Scientist: The target is an ArsR family DNA-binding transcriptional regulator from Actinomycetes.

Target sequence: MTDFDADSWAARFTLLSDPTRLRLVAEMHAHPGSTVAELAAAVGITENAASQSIRALRDQGWVRSEKAGRMVRYEVVGDAIVHRILHDIIGVGHIAPGHGHDHAHP

Starting minibinder sequence: LPPLSPEEEREFRILGGYLKVVLFAKTPRGRRFLRRLLRKYGLPAAIEGGDEDAPVPISAMAEVLERDPEAAYRDLSAFWRRENQ

The two are predicted to dock like this:
């Protein structure tokens, strides 16, 4: 029997089910170490909205923060299962129209 | 992607499948698929008269995934690919 806690994981997955939060996580997955400003710009939301969503994602164990000088930078947590789950949902090159590059990358 | 141990592969299928369940439950098409899957496993699927808009018992889906994670994950993943490709 796994230590599967359905209530805990349901809350964590419900948080992730929001399209904006999925796009934020997808951006962090593609560009580890992004700042709030960079993430807000990439997703097309205000920095305040991005900060609130990122805080929630961090509190529920999806992302982590790291200080780099004066900046706080975000990435998906290093857990192998979390990475595999997010990779399965997001998929490389399918996150945004015109940014999915199977042939070329900036 | 780093390889997972067999125990981690099982956990991935349970948790990754459950995330798809949560996502599918948000649309009428997804709910219809989940109810069909619950019926396949002999679990309560919701009131038949209101299938398209009725809630799906999410806890029953967790039981499906724990009972047979490989088969459930395969079915959820096939539907996911169809809806997102």
């Amino acid at each position: 029997m796994t230590d599967f806690d359905a209530d805990s994981w349901a809350a964590r997955f419900t948080l992730l089910s929001d399209p904006t939060r999925l796009r934020l996580v997808a951006e962090m997955h593609a560009h580890p170490g992004s700042t709030v400003a960079e993430l807000a710009a990439a997703v097309g939301i205000t920095e305040n909205a991005a900060s609130q969503s990122i805080r929630a994602l961090r509190d529920q164990g999806w992302v982590r923060s790291e200080k780099a000088g004066r900046m706080v930078r975000y990435e998906v947590v290093g857990d192998a299962i979390v990475h595999r789950i997010l990779h399965d949902i997001i998929g490389v090159g399918h996150i945004a129209p015109g940014h999915g590059h199977d042939h070329a990358h900036p | 992607l780093p390889p997972l141990s067999p125990e981690e592969e099982r956990e991935f299928r349970i948790l990754g499948g459950y995330l798809k369940v949560v996502l599918f439950a948000k649309t009428p098409r997804g709910r219809r698929f989940l109810r069909r899957l619950l019926r396949k496993y002999g679990l309560p699927a919701a009131i038949e008269g209101g299938d398209e808009d009725a809630p799906v018992p999410i806890s029953a889906m967790a039981e499906v995934l724990e009972r047979d994670p490989e088969a459930a994950y395969r079915d959820l993943s096939a539907f996911w690919r169809r809806e997102n490709q």

All structures and binding outcomes here are computed, not measured.

What does L1Q, in the binder's N-terminal loop, do?

Colleague: The predicted effect is neutral. The starting design has no reliable placement on the target, so Leu1 has no contacts to compare. Gln1 rests against target His83, but this brings no clear gain, and the starting design remains the current lead.

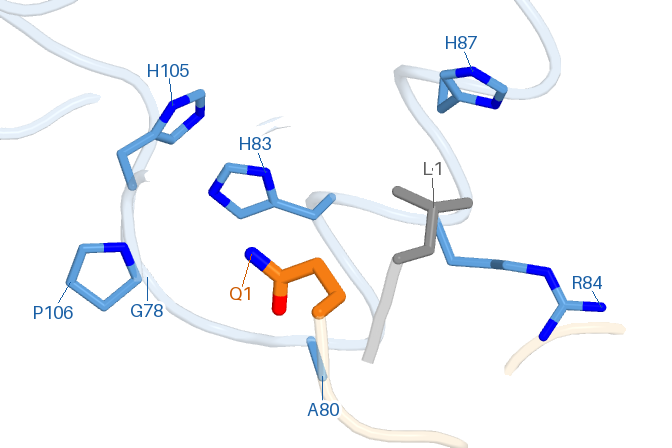
L1Q near target His83, Arg84 and His87, with the old side chain in gray, the new one in orange and target residues in blue. In every panel, a dashed line is a polar contact in that particular model; the discussion ignores those that don't recur across predictions.

Scientist: And E66D, in the binder's third helix?

Colleague: The modelled interface is essentially unchanged, and the mutation is not kept. Aspartate holds the same negative charge on a shorter side chain, and the binder's position is uncertain with either residue.

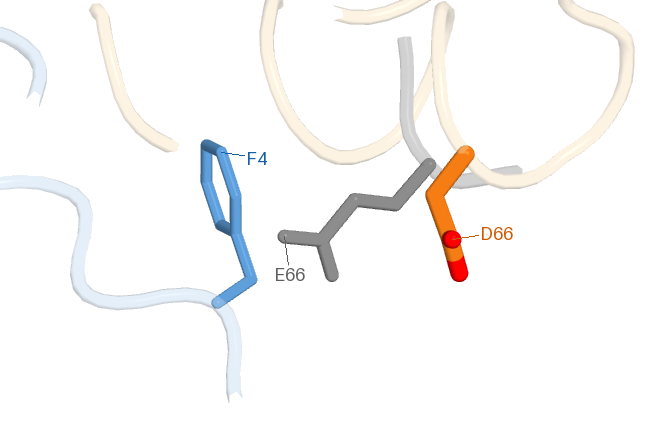
E66D shown with target Phe4.

Scientist: What about E9A, in the first helix?

Colleague: Its predicted effect is negative. Alanine removes a charge and most of the side chain, but neither design docks in a well-defined way, so contacts cannot explain the loss.

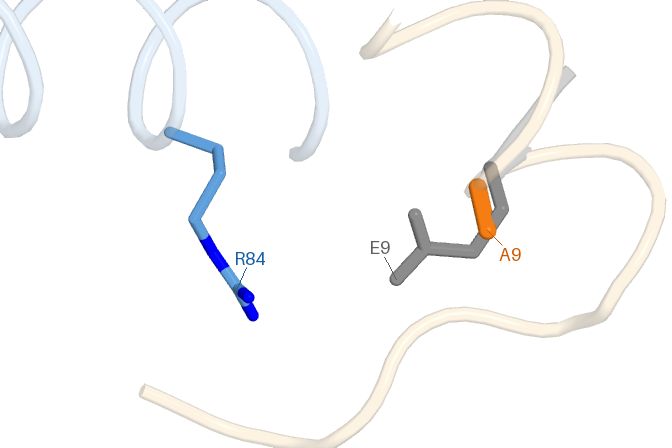
E9A shown with target Arg84.

Scientist: What if the charge is reversed, with E9R?

Colleague: The modelled interface deteriorates, again without a dependable binding geometry. Since both removal and reversal are unfavorable, the negative charge may be useful here. The binder keeps Glu9.

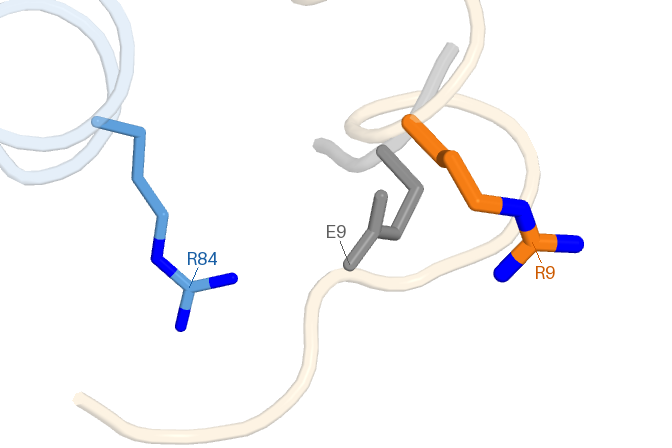
E9R shown with target Arg84.

Scientist: How does L15R, further along that helix, fare?

Colleague: It is about neutral in the predictions, so Leu15 stays. Exchanging a hydrophobic side chain for a charged one is a big chemical change, but with neither design settled on the target, the tie says little about what this position needs.

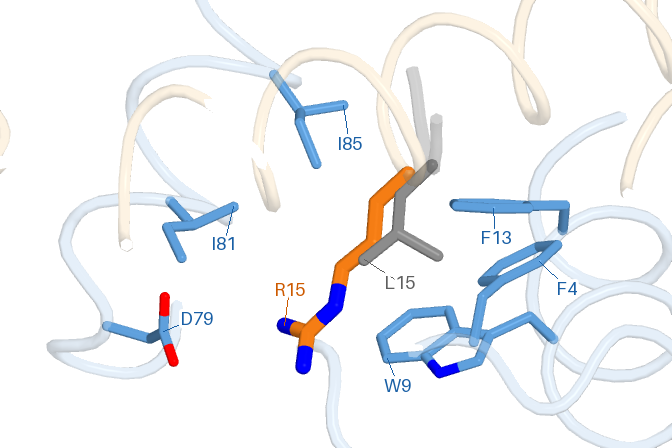
L15R with target Phe4, Trp9, Phe13 and Ile85.

Scientist: What happens with Y18L, also in the first helix?

Colleague: The modelled interface improves greatly. With tyrosine the binder has no clear placement, whereas Leu18 nestles against target Trp9 and Phe13. Leucine is smaller and lacks the hydroxyl, so it plausibly fits an aromatic surface that accommodates tyrosine poorly. This variant becomes the current lead, and Y18L is carried forward.

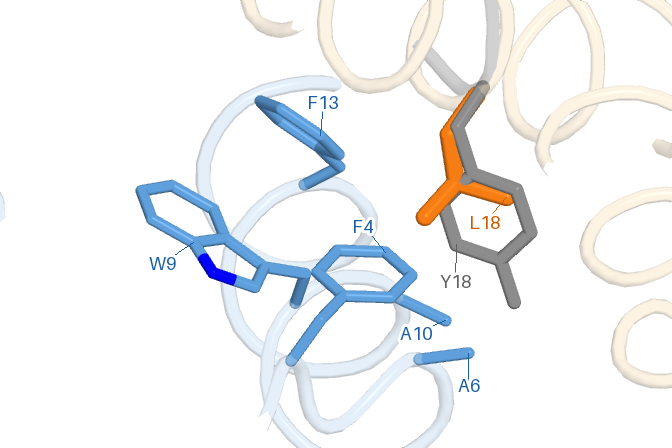
Y18L with target Phe4, Trp9 and Phe13.

Scientist: On that background, what does Y73R in the fourth helix do?

Colleague: The predicted effect is strongly negative. In the current lead, binder Tyr73 forms a hydrogen bond with target Asp88; with arginine, the binder's placement becomes uncertain. Arginine could in principle pair with aspartate, so the shape and reach of tyrosine may matter more than an opposite charge. Tyr73 is retained.

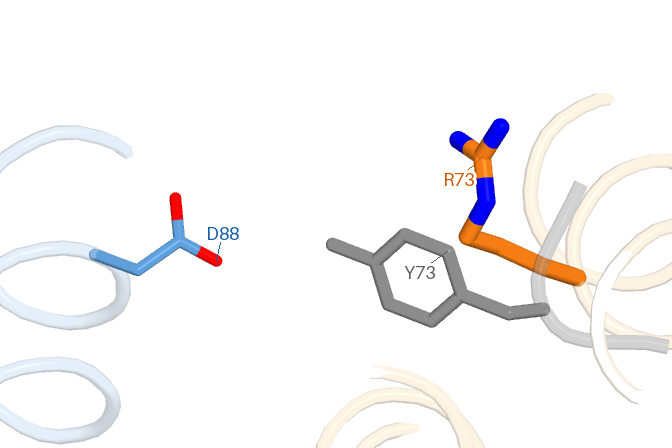
Y73R shown with target Asp88.

Scientist: And K26I, back in the first helix?

Colleague: The modelled interface deteriorates sharply, and the variant is dropped. Binder Lys26 lies against target Ser17 and hydrogen-bonds to its backbone and side chain. Isoleucine's side chain cannot make those bonds and only grazes the serine. Elsewhere, binder Val22 gains contact with target Ala10, while binder Leu15 loses target Phe13. Both the missing bonds and the shifted packing may contribute.

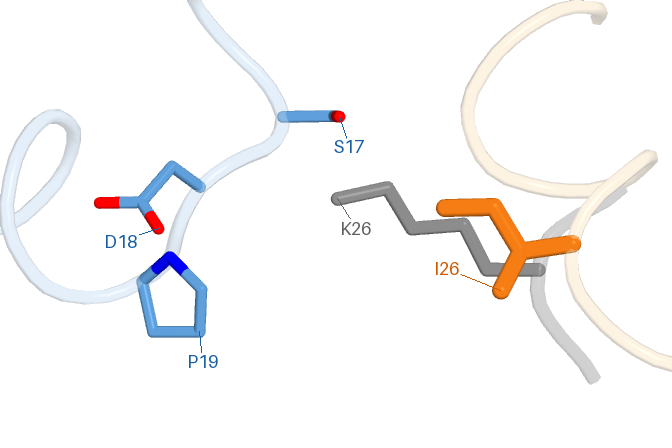
K26I with target Ser17, Asp18 and Pro19.

Scientist: What does L15I do?

Colleague: It has a large negative predicted effect. In the current lead, binder Leu15 sits among target Phe4, Trp9, Phe13 and Ile85, but the isoleucine variant has no well-defined binding mode. Isoleucine is the same size and branches closer to the backbone, which suggests that this hydrophobic pocket is selective about shape. Leucine stays.

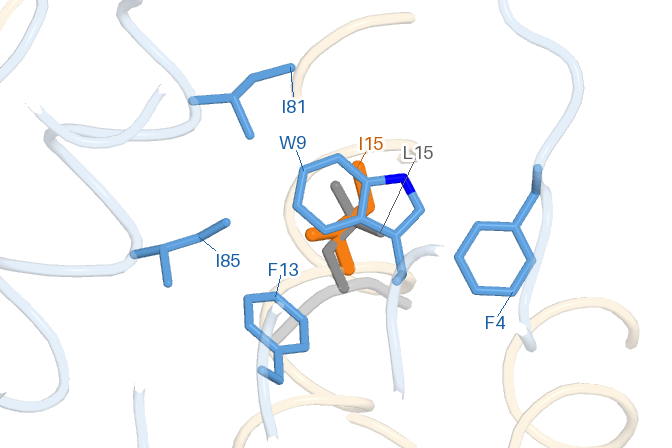
L15I with target Phe4, Trp9, Phe13 and Ile85.

Scientist: How about K26S?

Colleague: The predicted effect is negative, so the binder keeps Lys26. Serine makes no consistent contact with the target, and the hydrogen bonds to target Ser17 disappear. Taken with K26I, this suggests the position needs both a hydrogen-bond donor and enough length to deliver it.

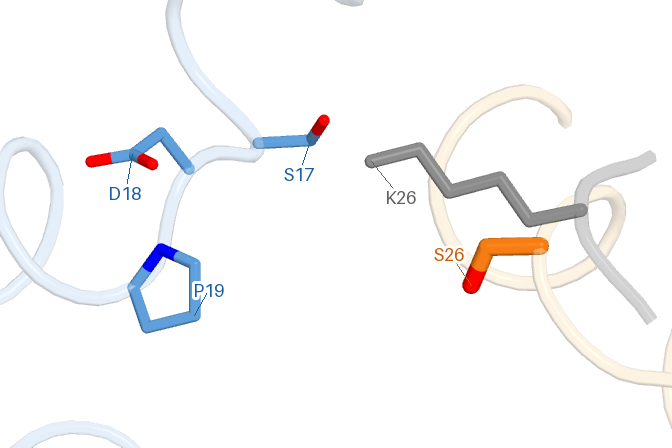
K26S with target Ser17, Asp18 and Pro19.

Scientist: What comes of L18Q?

Colleague: A steep deterioration of the modelled interface. Binder Leu18 covers part of target Trp9 and Phe13, while glutamine leaves the binder without a reliable placement. A polar amide is probably a poor partner for those rings. Tyrosine and glutamine both point to a preference for a compact, nonpolar side chain, and Leu18 remains.

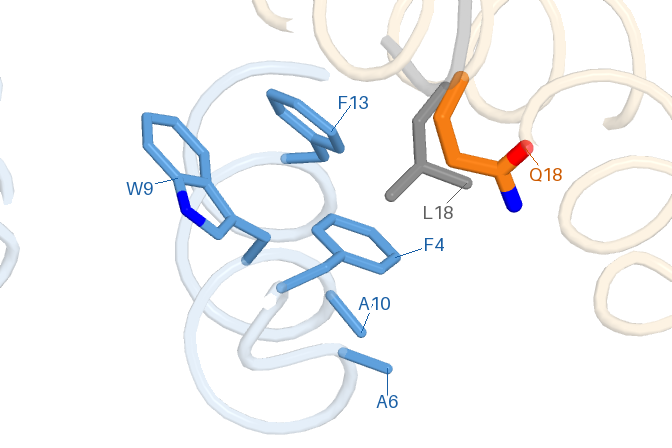
L18Q with target Phe4, Trp9 and Phe13.

Scientist: And G16Y, in the same helix?

Colleague: Its predicted effect is heavily negative, and it is discarded. Binder Gly16 just brushes target Ile85, and with tyrosine no clear docking arrangement emerges. Glycine is usually unfavorable in a helix, but here it may allow a close approach that a bulky ring would block.

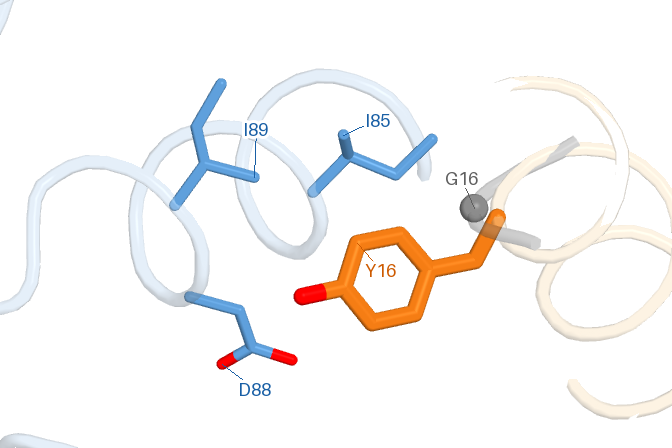
G16Y with target Ile85, Asp88 and Ile89.

Scientist: What is the result for L15A?

Colleague: The modelled interface deteriorates severely. Leucine's contacts with target Phe4, Trp9, Phe13 and Ile85 give way to an uncertain placement of the whole binder. Alanine suits a helix, but its methyl group probably leaves the pocket underfilled. The current lead stands.

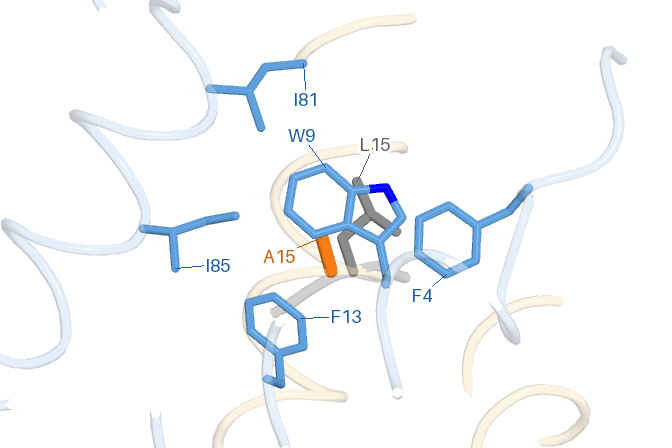
L15A with target Phe4, Trp9, Phe13 and Ile85.

Scientist: In the third helix, what does A62F do?

Colleague: That mutation has a negative predicted effect and is not kept. Binder Ala62 only skims target Ala6, and phenylalanine makes fuller contact with it. However, binder Val22 loses target Thr14, and binder Glu66 loses target Phe4. The ring may act as a wedge, gaining a local contact at the expense of the surrounding fit.

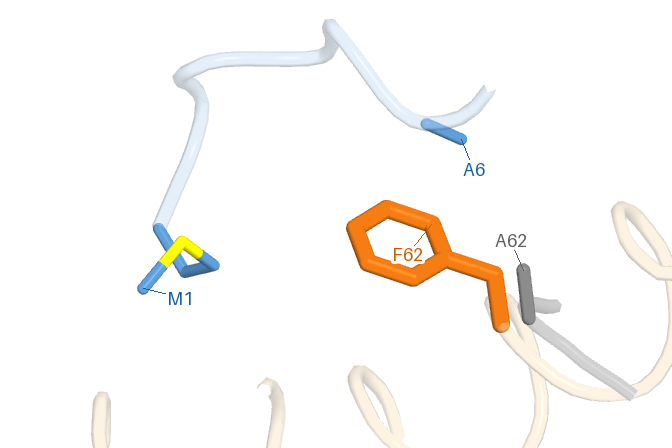
A62F with target Met1 and Ala6.

Scientist: And L19F, in the first helix?

Colleague: The predicted effect is positive. Binder Leu19 contacts target Phe13, Leu16 and Ile89; phenylalanine keeps these and also reaches target Ser17 and Ile85. The broader ring seems to fill this largely hydrophobic space more completely. Binder Lys26 loses its packing against Ser17, though its hydrogen bonds persist. This variant, carrying Y18L and L19F, becomes the current lead.

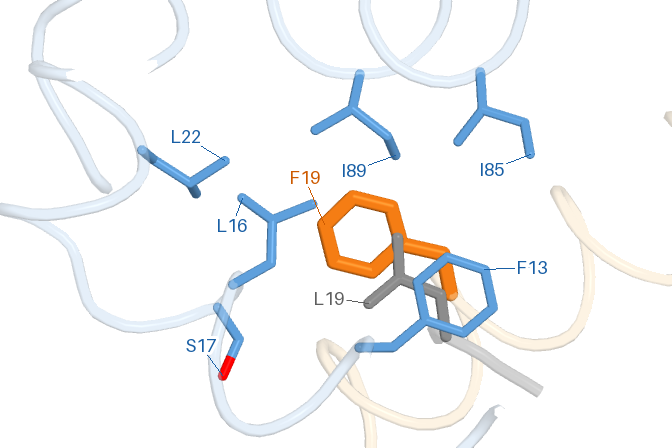
L19F with target Phe13, Leu16, Ser17, Ile85 and Ile89.

Scientist: What about K20T, at the neighboring position?

Colleague: The modelled interface deteriorates greatly. Binder Lys20 forms a salt bridge with target Asp88 and leans on target Ile89, and threonine preserves only the Ile89 contact. Binder Tyr73 also loses its hydrogen bond to Asp88, and binder Leu23 parts from Ile89. Binder Ile14 and Phe19 pick up target Met1 and Ile90, respectively, but binder Arg13 comes close to the like-charged target Arg84. The salt bridge may therefore help align this whole side of the interface. Lys20 stays.

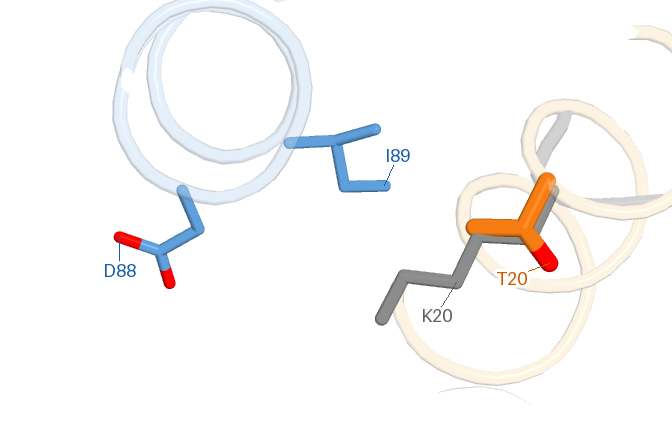
K20T with target Asp88 and Ile89.

Scientist: How does Q85N, at the binder's C-terminus, turn out?

Colleague: The predicted effect is neutral, and the current lead is unchanged. Neither glutamine nor the shorter asparagine makes lasting contact with the target from this loop, which probably explains the indifference.

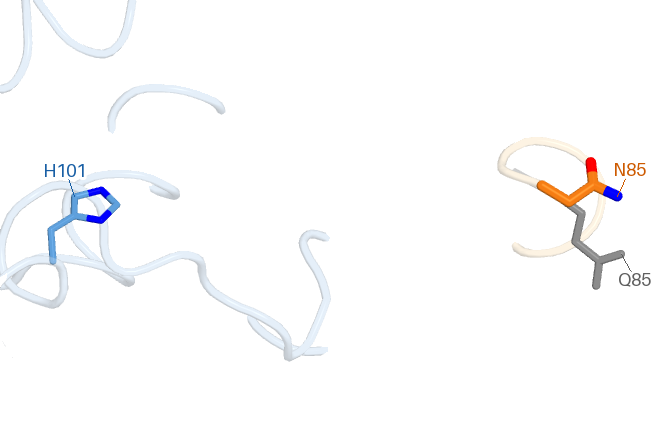
Q85N shown with target His101.

Scientist: And L15F?

Colleague: The predicted effect is strongly negative, so it is rejected. In the current lead, binder Leu15 touches target Phe4, Trp9 and Phe13. Phenylalanine keeps them all and adds target Met1, so the contacts alone do not explain the loss. Alongside the isoleucine and alanine variants, it suggests a need for leucine's particular size and shape. Arginine's earlier tie arises in a design with no defined fit to lose.

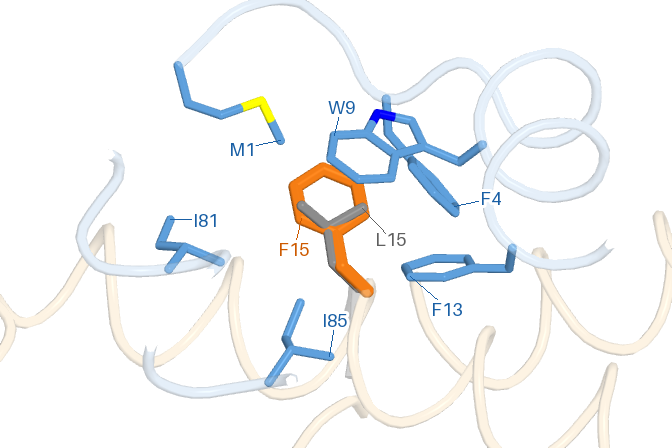
L15F with target Met1, Phe4, Trp9 and Phe13.

Scientist: Which design comes out best overall?

Colleague: The one with Y18L and L19F. Its modelled interface is greatly improved over the start and is predicted with confidence.

Final sequence: LPPLSPEEEREFRILGGLFKVVLFAKTPRGRRFLRRLLRKYGLPAAIEGGDEDAPVPISAMAEVLERDPEAAYRDLSAFWRRENQ

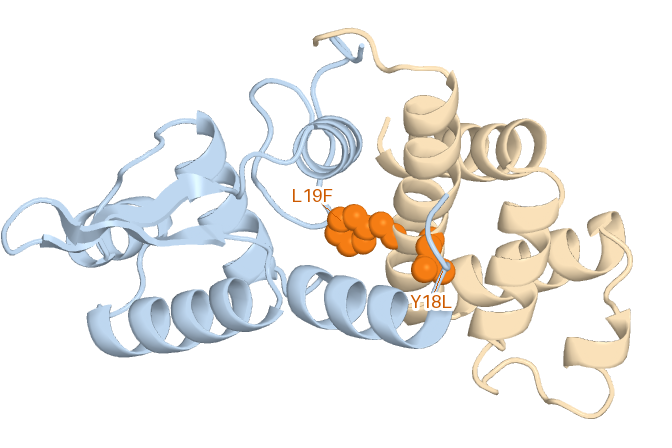
The whole final complex, with the target in pale blue, the binder in pale orange and the side chains from Y18L and L19F as orange spheres.

Scientist: So what does this target want from a binder?

Colleague: The predictions favor a closely fitted hydrophobic face on the binder's first helix. That means leucine at positions 15 and 18 against target Phe4, Trp9 and Phe13, and phenylalanine at 19 spanning from target Phe13 and Leu16 to Ile85 and Ile89. Binder Phe12, Val22 and Leu23 extend this face, although no variant tests them.

Around it, they favor polar side chains with enough reach: binder Lys20 and Tyr73 for target Asp88, and binder Lys26 for target Ser17. Binder Glu9 forms a salt bridge with target Arg84 in the final model, consistent with the preference for an acid there.

They disfavor replacing those polar partners, adding aromatic bulk at binder Gly16 or Ala62, placing tyrosine or glutamine at 18, and shrinking, enlarging or rebranching Leu15. A larger side chain appears to help predicted binding only where the target has room for it.